Researcher: This site is mostly strands, with acidic and basic side chains lying beside exposed phenylalanines, so a binder has to accommodate charge and oily surface together. The target is an ATP synthase F1 complex delta/epsilon subunit N-terminal domain-containing protein from Candidatus Amesbacteria.

Its sequence is: MAKLALQVEVRSRQGLMFEGELFALSSFNKTGPFDVLPTHTNFITMIKDKLTLRRQDGRTEEINVADGVMMVEGNKVKVFLGITKT

The starting antibody Fv is: VH: QVQLVQSGAEVKKPGASVKVSCKASGYIFLDYLIHWVRQAPGQGLEWMGRIVPQNGNIKYAPRLQDRVTMTRDTSTSTVYMELSSLRSEDTAVYYCASEGVHRAYWGQGTTVTVSS VL: DVVMTQSPLSLPVTLGQPASISCKSSQSLLNKNGNSRLNWFQQRPGQSPRRLIYQVSYRSPGVPDRFSGSGSGTDFTLKISRVEAEDVGVYYCLQSSYYPLLFGQGTRLEIK

The two are predicted to dock like this:
């Protein structure tokens, strides 16, 4: 049976923050809260407030987000945090 | 529209078992955790445990772990909670609840009455 | 286990006035990134619970902005800026940072 998973990389100006398989990603964009699931298709969005990483055992990890971009292609997700200077 | 539809009310005698079902629709079943929570008459909420539908991973509340069993059927998008060796203090409304990060949904509740 | 203690347990409020409910945990709910998984639920008479607030301060979809959550570590607060008739019910906090998950005892909000 095929396992549904996202392949995720999260980076900041400080370097790699996360790399691995996740069950889901959740965040906020200009239209509100949203989720990225393994069945999702391509898109790019700016993100803010918080990024929640949901692992395959159901546990979550939360990362604070001032600003960032999320790029989704198939089951692959790349996140870049802190993309603007303050 | 998201729904969690639970099986109907049950009346049981002490020492029996009860199995409550919770059928999910309107969202991707494998993407949300399912919790079971009960509420005795006039009392607060008690978390009983949760199951991860994707892989069957379970955590039970320690007070109930000897008597509670949770299972799921991914082909029917249904979870089950079975409570054995029933006592009068198990009389309660039993809820299933679906949990994502931004959204949470609750079933309508299932009344279980344990009386002699 | 992480014990959750709510106060007050009974809260009579005049329509249109603010209400405030406290929830305290027996140990810190902070994770390594400074976040806490503290939730607030509302149960209206005869209904299933519904979630109002998650992750301390985020409103669930459809929750009016008169509800707000705040706090950190061990001390958390739910505020209703102007109580309306439909706000009658029992309010519960829940920590989901540690297993087993534990609810507070509940706070019954009534219109006086």
């Amino acid at each position: 049976m095929a396992k549904l998973a996202l392949q995720v990389e999260v980076r900041s100006r400080q370097g790699l923050m996360f790399e691995g398989e996740l069950f889901a990603l959740s965040s906020f964009n200009k239209t509100g809260p949203f989720d990225v699931l393994p069945t999702h298709t391509n898109f790019i969005t700016m993100i803010k407030d918080k990024l929640t990483l949901r692992r395959q055992d159901g546990r979550t990890e939360e990362i604070n987000v001032a600003d960032g971009v999320m790029m989704v292609e198939g089951n692959k997700v790349k996140v870049f945090l802190g993309i603007t200077k303050t | 529209q998201v729904q969690l539809v639970q099986s109907g009310a049950e009346v049981k005698k002490p020492g029996a078992s009860v199995k409550v079902s919770c059928k999910a629709s309107g969202y991707i079943f494998l993407d949300y955790l399912i919790h079971w929570v009960r509420q005795a008459p006039g009392q607060g909420l008690e978390w009983m445990g949760r199951i991860v539908p994707q892989n069957g991973n379970i955590k039970y509340a320690p007070r109930l772990q000897d008597r509670v069993t949770m299972t799921r059927d991914t082909s029917t998008s249904t979870v089950y909670m079975e409570l054995s060796s029933l006592r009068s203090e198990d009389t309660a409304v039993y809820y299933c609840a679906s949990e994502g990060v931004h959204r949470a949904y609750w079933g309508q509740g299932t009344t279980v009455t344990v009386s002699s | 286990d992480v014990v959750m203690t709510q106060s007050p347990l009974s809260l009579p409020v005049t329509l249109g006035q603010p209400a405030s409910i406290s929830c305290k945990s027996s140990q810190s709910l902070l994770n390594k990134n400074g976040n806490s998984r503290l939730n607030w639920f509302q149960q209206r008479p005869g209904q299933s619970p519904r979630r109002l607030i998650y992750q301390v301060s985020y409103r669930s979809p459809g929750v009016p902005d008169r509800f707000s959550g705040s706090g950190s570590g061990t001390d958390f607060t739910l505020k209703i800026s102007r109580v309306e008739a439909e706000d009658v019910g029992v309010y519960y906090c829940l920590q989901s940072s540690y297993y087993p998950l534990l609810f507070g005892q509940g706070t019954r909000l009534e219109i006086k």

Modeller: Every structure and outcome we discuss is computed, and none is measured. HC and LC mark the antibody's heavy and light chains, each numbered sequentially; residues without a chain label are the target's. Each candidate is built on the incumbent, the best design so far, and compared with it.

Researcher: HC R103 grazes P33, LC N31 hydrogen-bonds to E62, and LC Y58 rests against F28, D49 and K50. What do HC R103K, LC N31S and LC Y58N do?

Modeller: The candidate ranks far worse, with no reliable placement on the target. Losing the tyrosine ring may matter, but the edits cannot be separated.

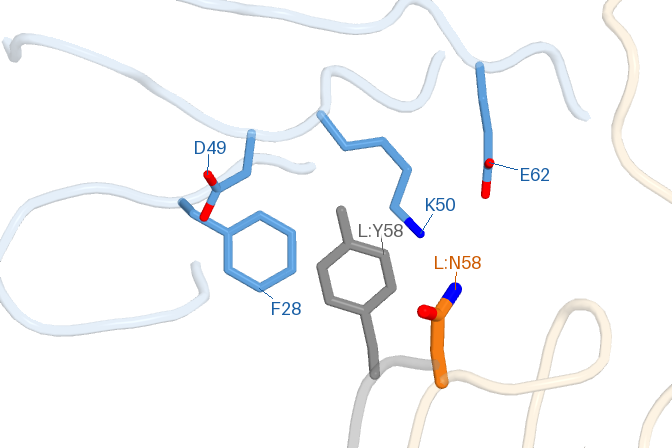
LC Y58N, with the old side chain gray, the new one orange, and target F28, D49, K50 and E62 blue. These views use one predicted model apiece and draw its polar contacts as dashes; some don't hold up in repeat predictions, and the text doesn't count them.

Researcher: And HC L33Y with HC V101Y? The leucine lies against R54, the valine against S26 and T52.

Modeller: That also ranks far worse. Its contacts are uncertain; perhaps one or both rings are too bulky to fit.

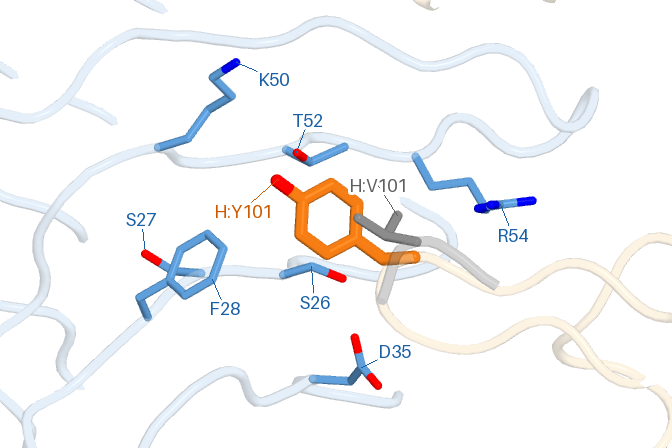
HC V101Y overlaid on the earlier pose, near S26, T52 and R54.

Researcher: HC G100 just reaches R54, while LC R37 hydrogen-bonds to T60 and forms a salt bridge with E62. What about HC G100N with LC R37S?

Modeller: This ranks far better and becomes the incumbent. The asparagine hydrogen-bonds to D35, the serine to E62, and HC E99 gains a salt bridge with R54, though some contacts lapse, including HC H102 against F34. The shorter LC side chain may let the loops settle differently, but neither edit can be credited alone.

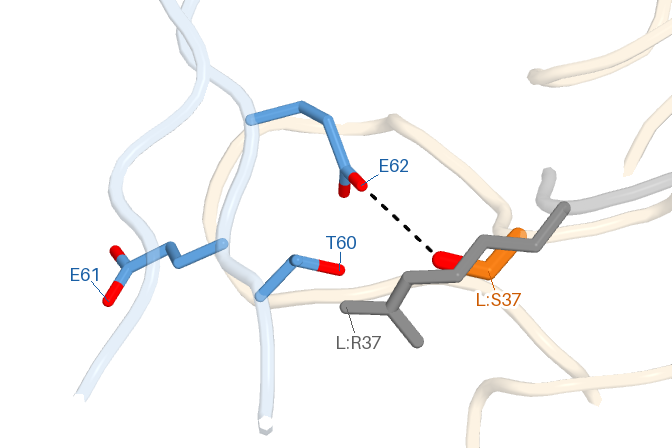
LC R37S beside T60, E61 and E62.

Researcher: Suppose LC S37W replaces that serine at E62, and LC Y58N removes the ring lying on F28 and K50.

Modeller: The pair ranks far worse and has no dependable pose. Crowding by tryptophan or lost tyrosine packing could be responsible.

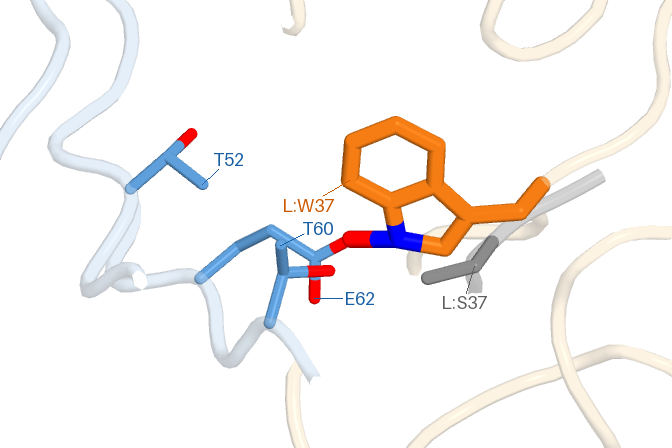
LC S37W near T52, T60 and E62.

Researcher: HC V52 has only faint contact with F23, Q56, D57 and G58. How does HC V52N fare?

Modeller: On its own it ranks far worse. The binding geometry is unresolved, but an amide may give up water here without finding good replacement partners.

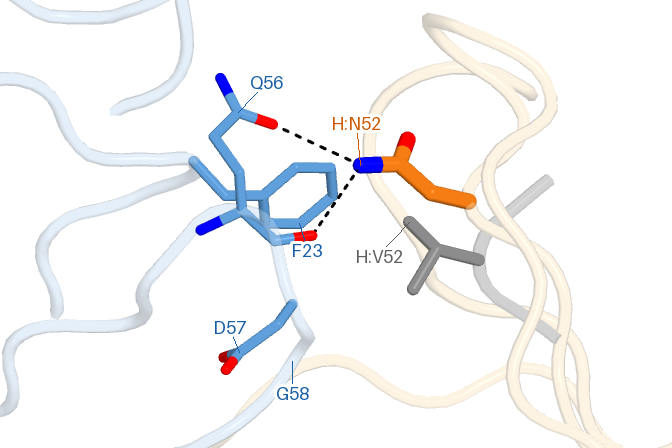
HC V52N among F23, Q56, D57 and G58.

Researcher: What if HC V52N comes with LC Y58M, changing the residue against F28 and K50?

Modeller: Again the candidate ranks far worse and cannot be placed reliably. The asparagine does that alone, so we learn little about methionine.

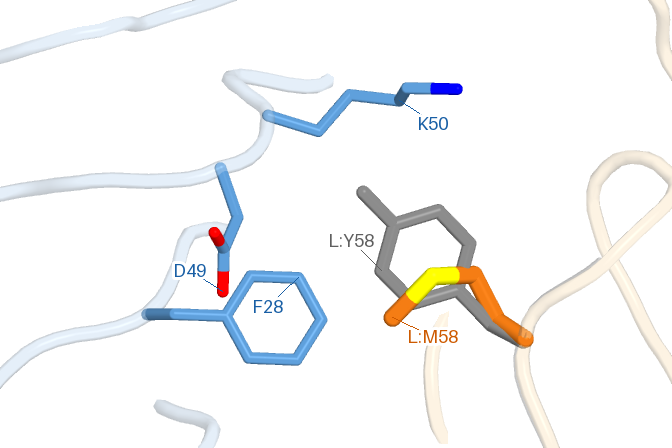
LC Y58M superimposed on the earlier pose, by F28, D49 and K50.

Researcher: And HC V52Q, a longer amide for the same lightly engaged valine?

Modeller: It ranks far worse. Glutamine only skims the same neighbours. LC Y99 gains a hydrogen bond to the D57 backbone, but HC N55 loses its bond to the Q56 backbone, and packing on D57 and G58 is lost. The amide seems to disturb the fit around this target loop.

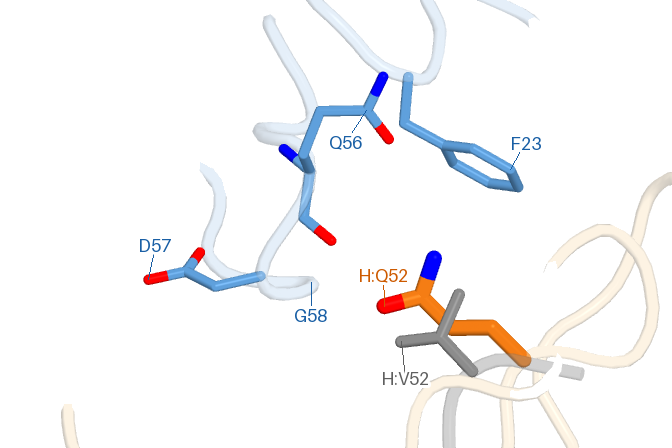
HC V52Q near F23, Q56, D57 and G58.

Researcher: How about HC V52I at that spot?

Modeller: Isoleucine ranks better and is carried forward. It settles against F23 and D57; HC H102 regains F34, while HC L33 leaves G58. The extra carbon probably fills a gap without burying a polar group.

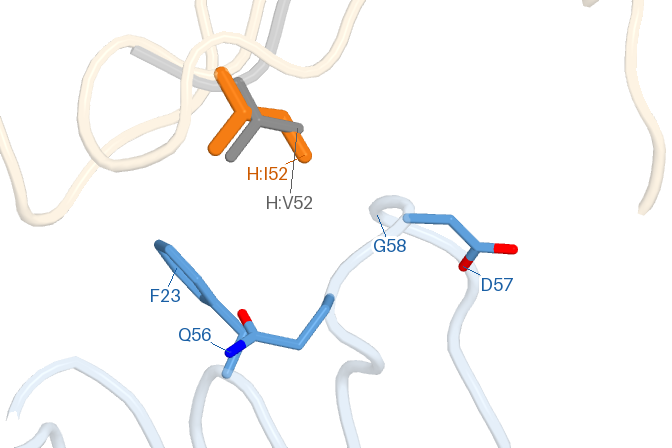
HC V52I beside F23, Q56, D57 and G58.

Researcher: LC N33 hydrogen-bonds to E61 and the E62 backbone and touches I63. LC Y99 bonds to the D57 backbone and leans on R59. What follows from LC N33L with LC Y99W?

Modeller: The ranking is about level, so the incumbent stays. Leucine lies against E62 and I63, and tryptophan against R59. Added nonpolar surface may offset the lost hydrogen bonds.

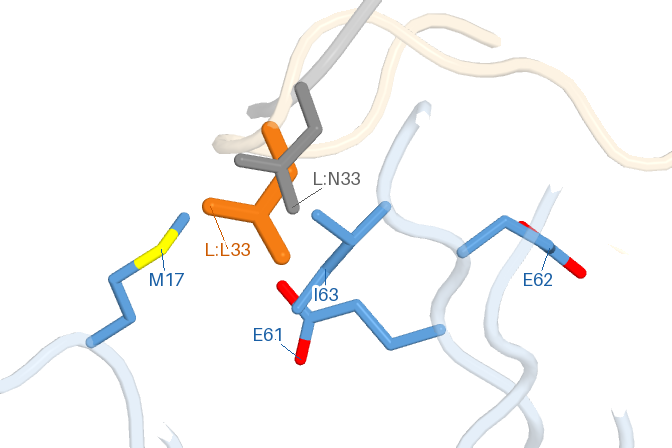
LC N33L with M17, E61, E62 and I63.

Researcher: Take LC N33E instead, with HC L30I and LC Y98S. The leucine brushes F23, and the tyrosine brushes R59.

Modeller: Together they rank far worse. Glutamate keeps I63 but loses the asparagine's hydrogen bonds, and LC K32 stops resting on E61. The isoleucine makes only glancing contacts, and the serine no lasting ones. Repulsion from E61 and E62 is a plausible contributor.

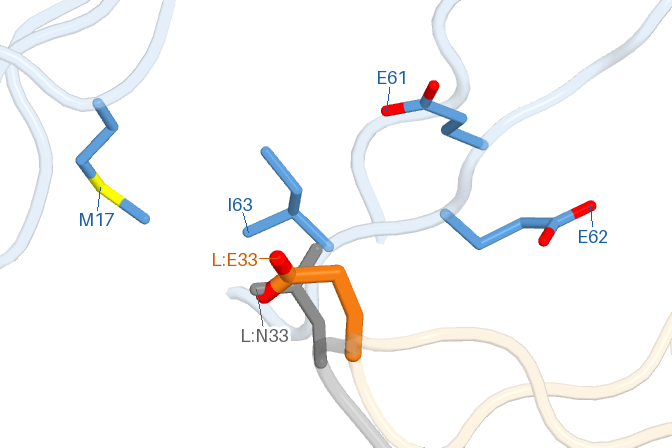
LC N33E near M17, E61, E62 and I63.

Researcher: What of HC L30F, LC S37G and LC Y58F? The old residues respectively graze F23, hydrogen-bond to E62, and cover F28, D49 and K50.

Modeller: This set ranks far worse. Without a trustworthy pose, contacts cannot tell us whether added bulk or a missing hydroxyl matters.

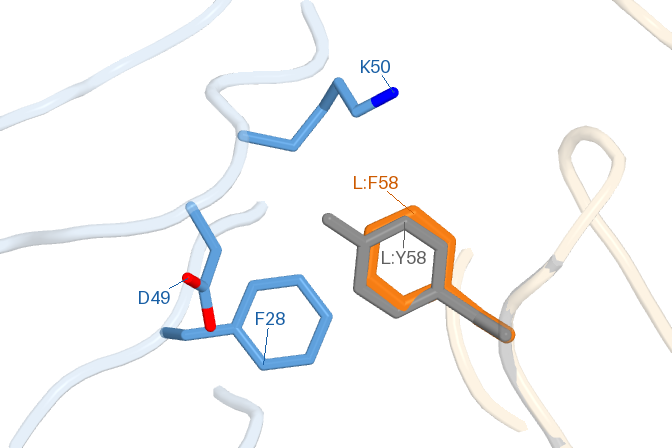
LC Y58F overlaid on the earlier pose, beside F28, D49 and K50.

Researcher: HC R50 hydrogen-bonds to the D57 backbone, LC S96 has no stable target contact, and LC Y98 skims R59. How do HC R50H, LC S96T and LC Y98L compare?

Modeller: They rank better, and all three enter the incumbent. Histidine only brushes D57 and G58, and neither LC residue holds a target contact. HC N57 gains a hydrogen bond to the Q56 backbone, while HC L33 loses F23. The contacts do not readily explain the gain, which may be indirect.

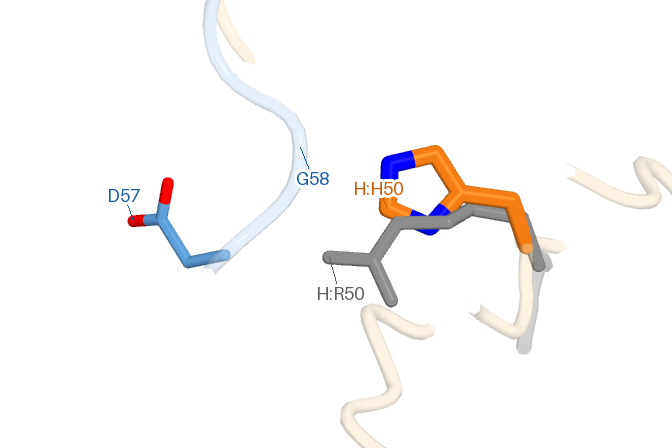
HC R50H next to D57 and G58.

Researcher: LC S37 now touches E62 only lightly. What does LC S37H do?

Modeller: It ranks far worse, even though histidine hydrogen-bonds to T60 and E62 and presses against both. LC K32 loses its salt bridge with E61, suggesting that bulk here shifts the rest of the loop.

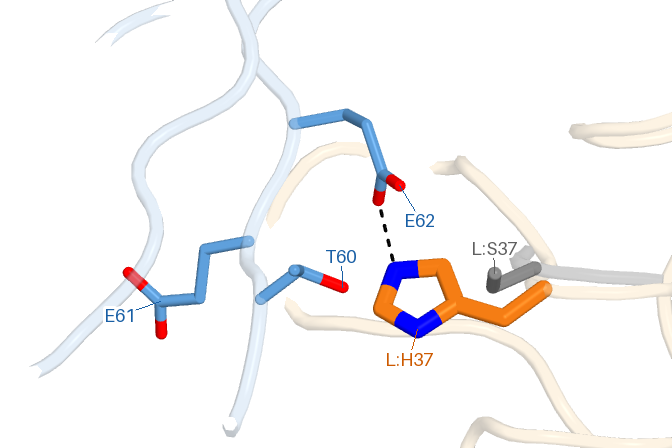
LC S37H beside T60, E61 and E62.

Researcher: And HC L33A, shortening the leucine that lies against R54?

Modeller: That single edit ranks far worse and leaves the pose uncertain. Alanine is probably too short to support the arginine as leucine does.

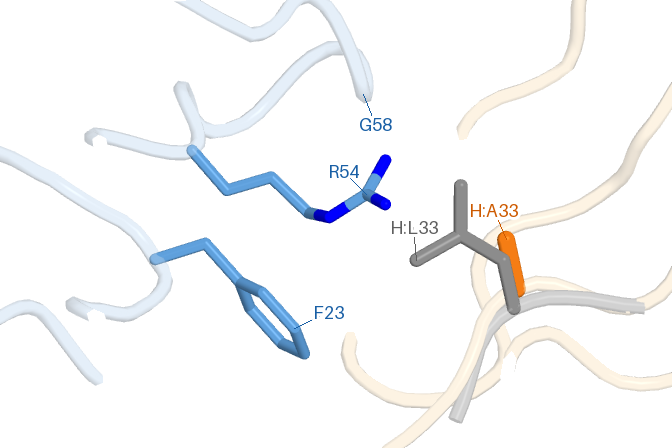
HC L33A superimposed on the earlier pose, near F23, R54 and G58.

Researcher: Consider HC L33Y, LC S37G and LC Y58P, changing the leucine at R54, the serine near E62 and the ring over F28, D49 and K50.

Modeller: The candidate ranks far worse and sits differently on the target. The new tyrosine hydrogen-bonds to R55 and E61, glycine grazes D57, and proline makes no steady contact. The combination apparently cannot support the incumbent's arrangement.

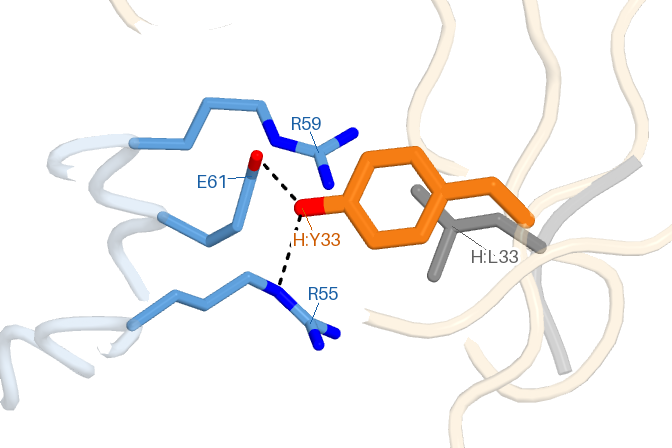
HC L33Y near R55, R59 and E61, with the old binder overlaid on the new pose.

Researcher: HC D31 rests on L37, and LC N31 hydrogen-bonds to the side chain and backbone of E62. What happens with HC D31N and LC N31D?

Modeller: The exchange ranks far worse, with no convincing placement. An aspartate facing E62 would be expected to repel it, although the HC edit may contribute.

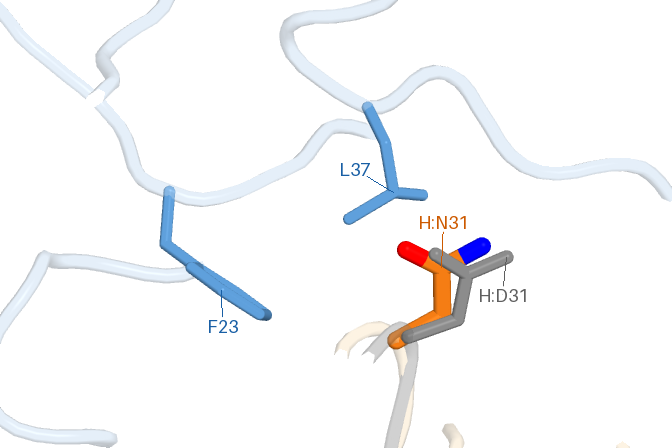
HC D31N overlaid on the earlier pose, with F23 and L37.

Researcher: What about HC I52L, LC N33S and LC Y58R? The isoleucine meets F23 and D57, the asparagine E61 through I63, and the tyrosine F28, D49 and K50.

Modeller: This one ranks worse. Leucine meets F23 and Q56, serine hydrogen-bonds to the E62 backbone and through its own backbone to N64, and arginine keeps only F28. R54 trades HC L33 and HC E99 for HC D31 and HC V101, and LC N31 loses the E62 side chain. Losing the R54 salt bridge may be part of the cost.

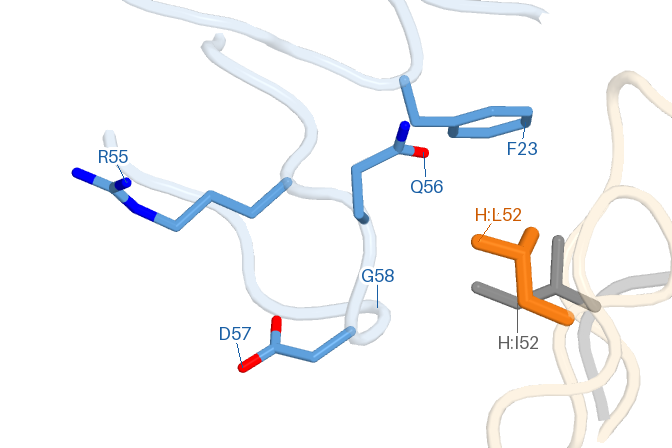
HC I52L among F23, R55, Q56, D57 and G58.

Researcher: LC N31 bonds to E62, LC N35 to K50, N64 and the E62 backbone, and LC S37 brushes E62. How do LC N31L, LC N35H and LC S37D fare?

Modeller: They rank far worse. Histidine and LC Q55 hydrogen-bond to E62, but leucine loses touch with the target, and the bonds from LC K32 and LC N33 to E61 disappear. Aspartate puts negative charge beside E62, which likely adds to the penalty.

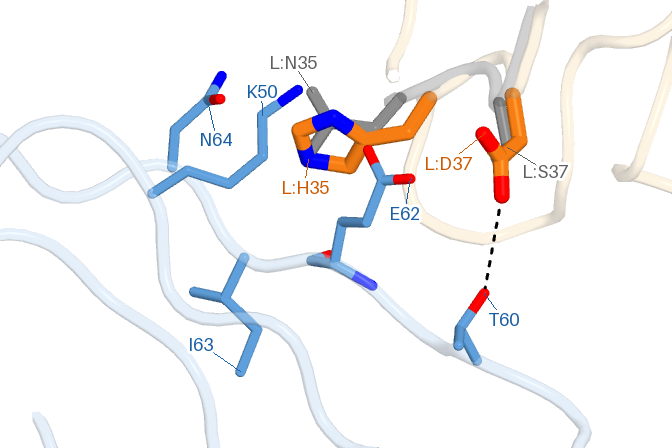
LC N35H and LC S37D with K50, T60, E62, I63 and N64.

Researcher: Which design comes out best overall?

Modeller: The one carrying HC R50H, HC V52I, HC G100N, LC R37S, LC S96T and LC Y98L. It ranks far better than the start, and its interface is predicted with confidence.

Its sequence is: VH: QVQLVQSGAEVKKPGASVKVSCKASGYIFLDYLIHWVRQAPGQGLEWMGHIIPQNGNIKYAPRLQDRVTMTRDTSTSTVYMELSSLRSEDTAVYYCASENVHRAYWGQGTTVTVSS VL: DVVMTQSPLSLPVTLGQPASISCKSSQSLLNKNGNSSLNWFQQRPGQSPRRLIYQVSYRSPGVPDRFSGSGSGTDFTLKISRVEAEDVGVYYCLQTSLYPLLFGQGTRLEIK

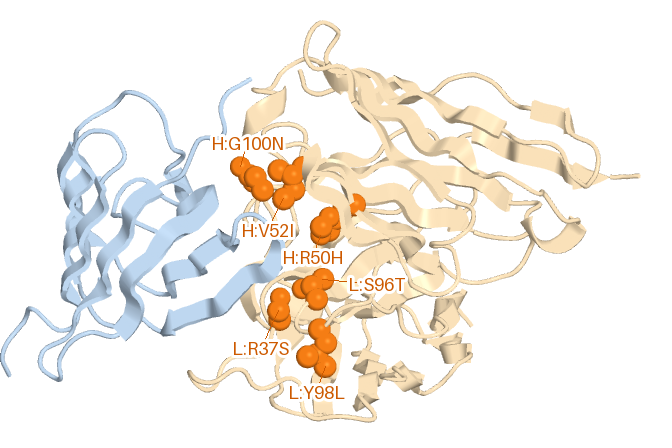
The final complex, with the target pale blue, the binder pale orange, and side chains that differ from the start as orange spheres.

Researcher: What does this target want from a binder?

Modeller: The predictions favor closely fitted aliphatic side chains, with HC I52 against F23 and D57 and HC L33 against R54. Single edits support both. Around them, HC E99 and HC K59 pair with the charges of R54 and D57, and HC N100 hydrogen-bonds to D35. HC V101 covers S26 and T52, while the rings of HC H102 and LC Y58 meet F28. Every candidate replacing LC Y58 ranks lower, though always with other edits present.

Along the acidic E61 and E62 strand, they favor neutral hydrogen-bonding groups at LC N31, LC N33 and LC N35, a positive LC K32, and a small serine at LC position 37. Leucine at LC position 33 appears tolerated alongside LC Y99W. They argue against amides at HC position 52, shortening HC L33, bulk at LC position 37 and, on the evidence of combined edits, acidic side chains facing those glutamates.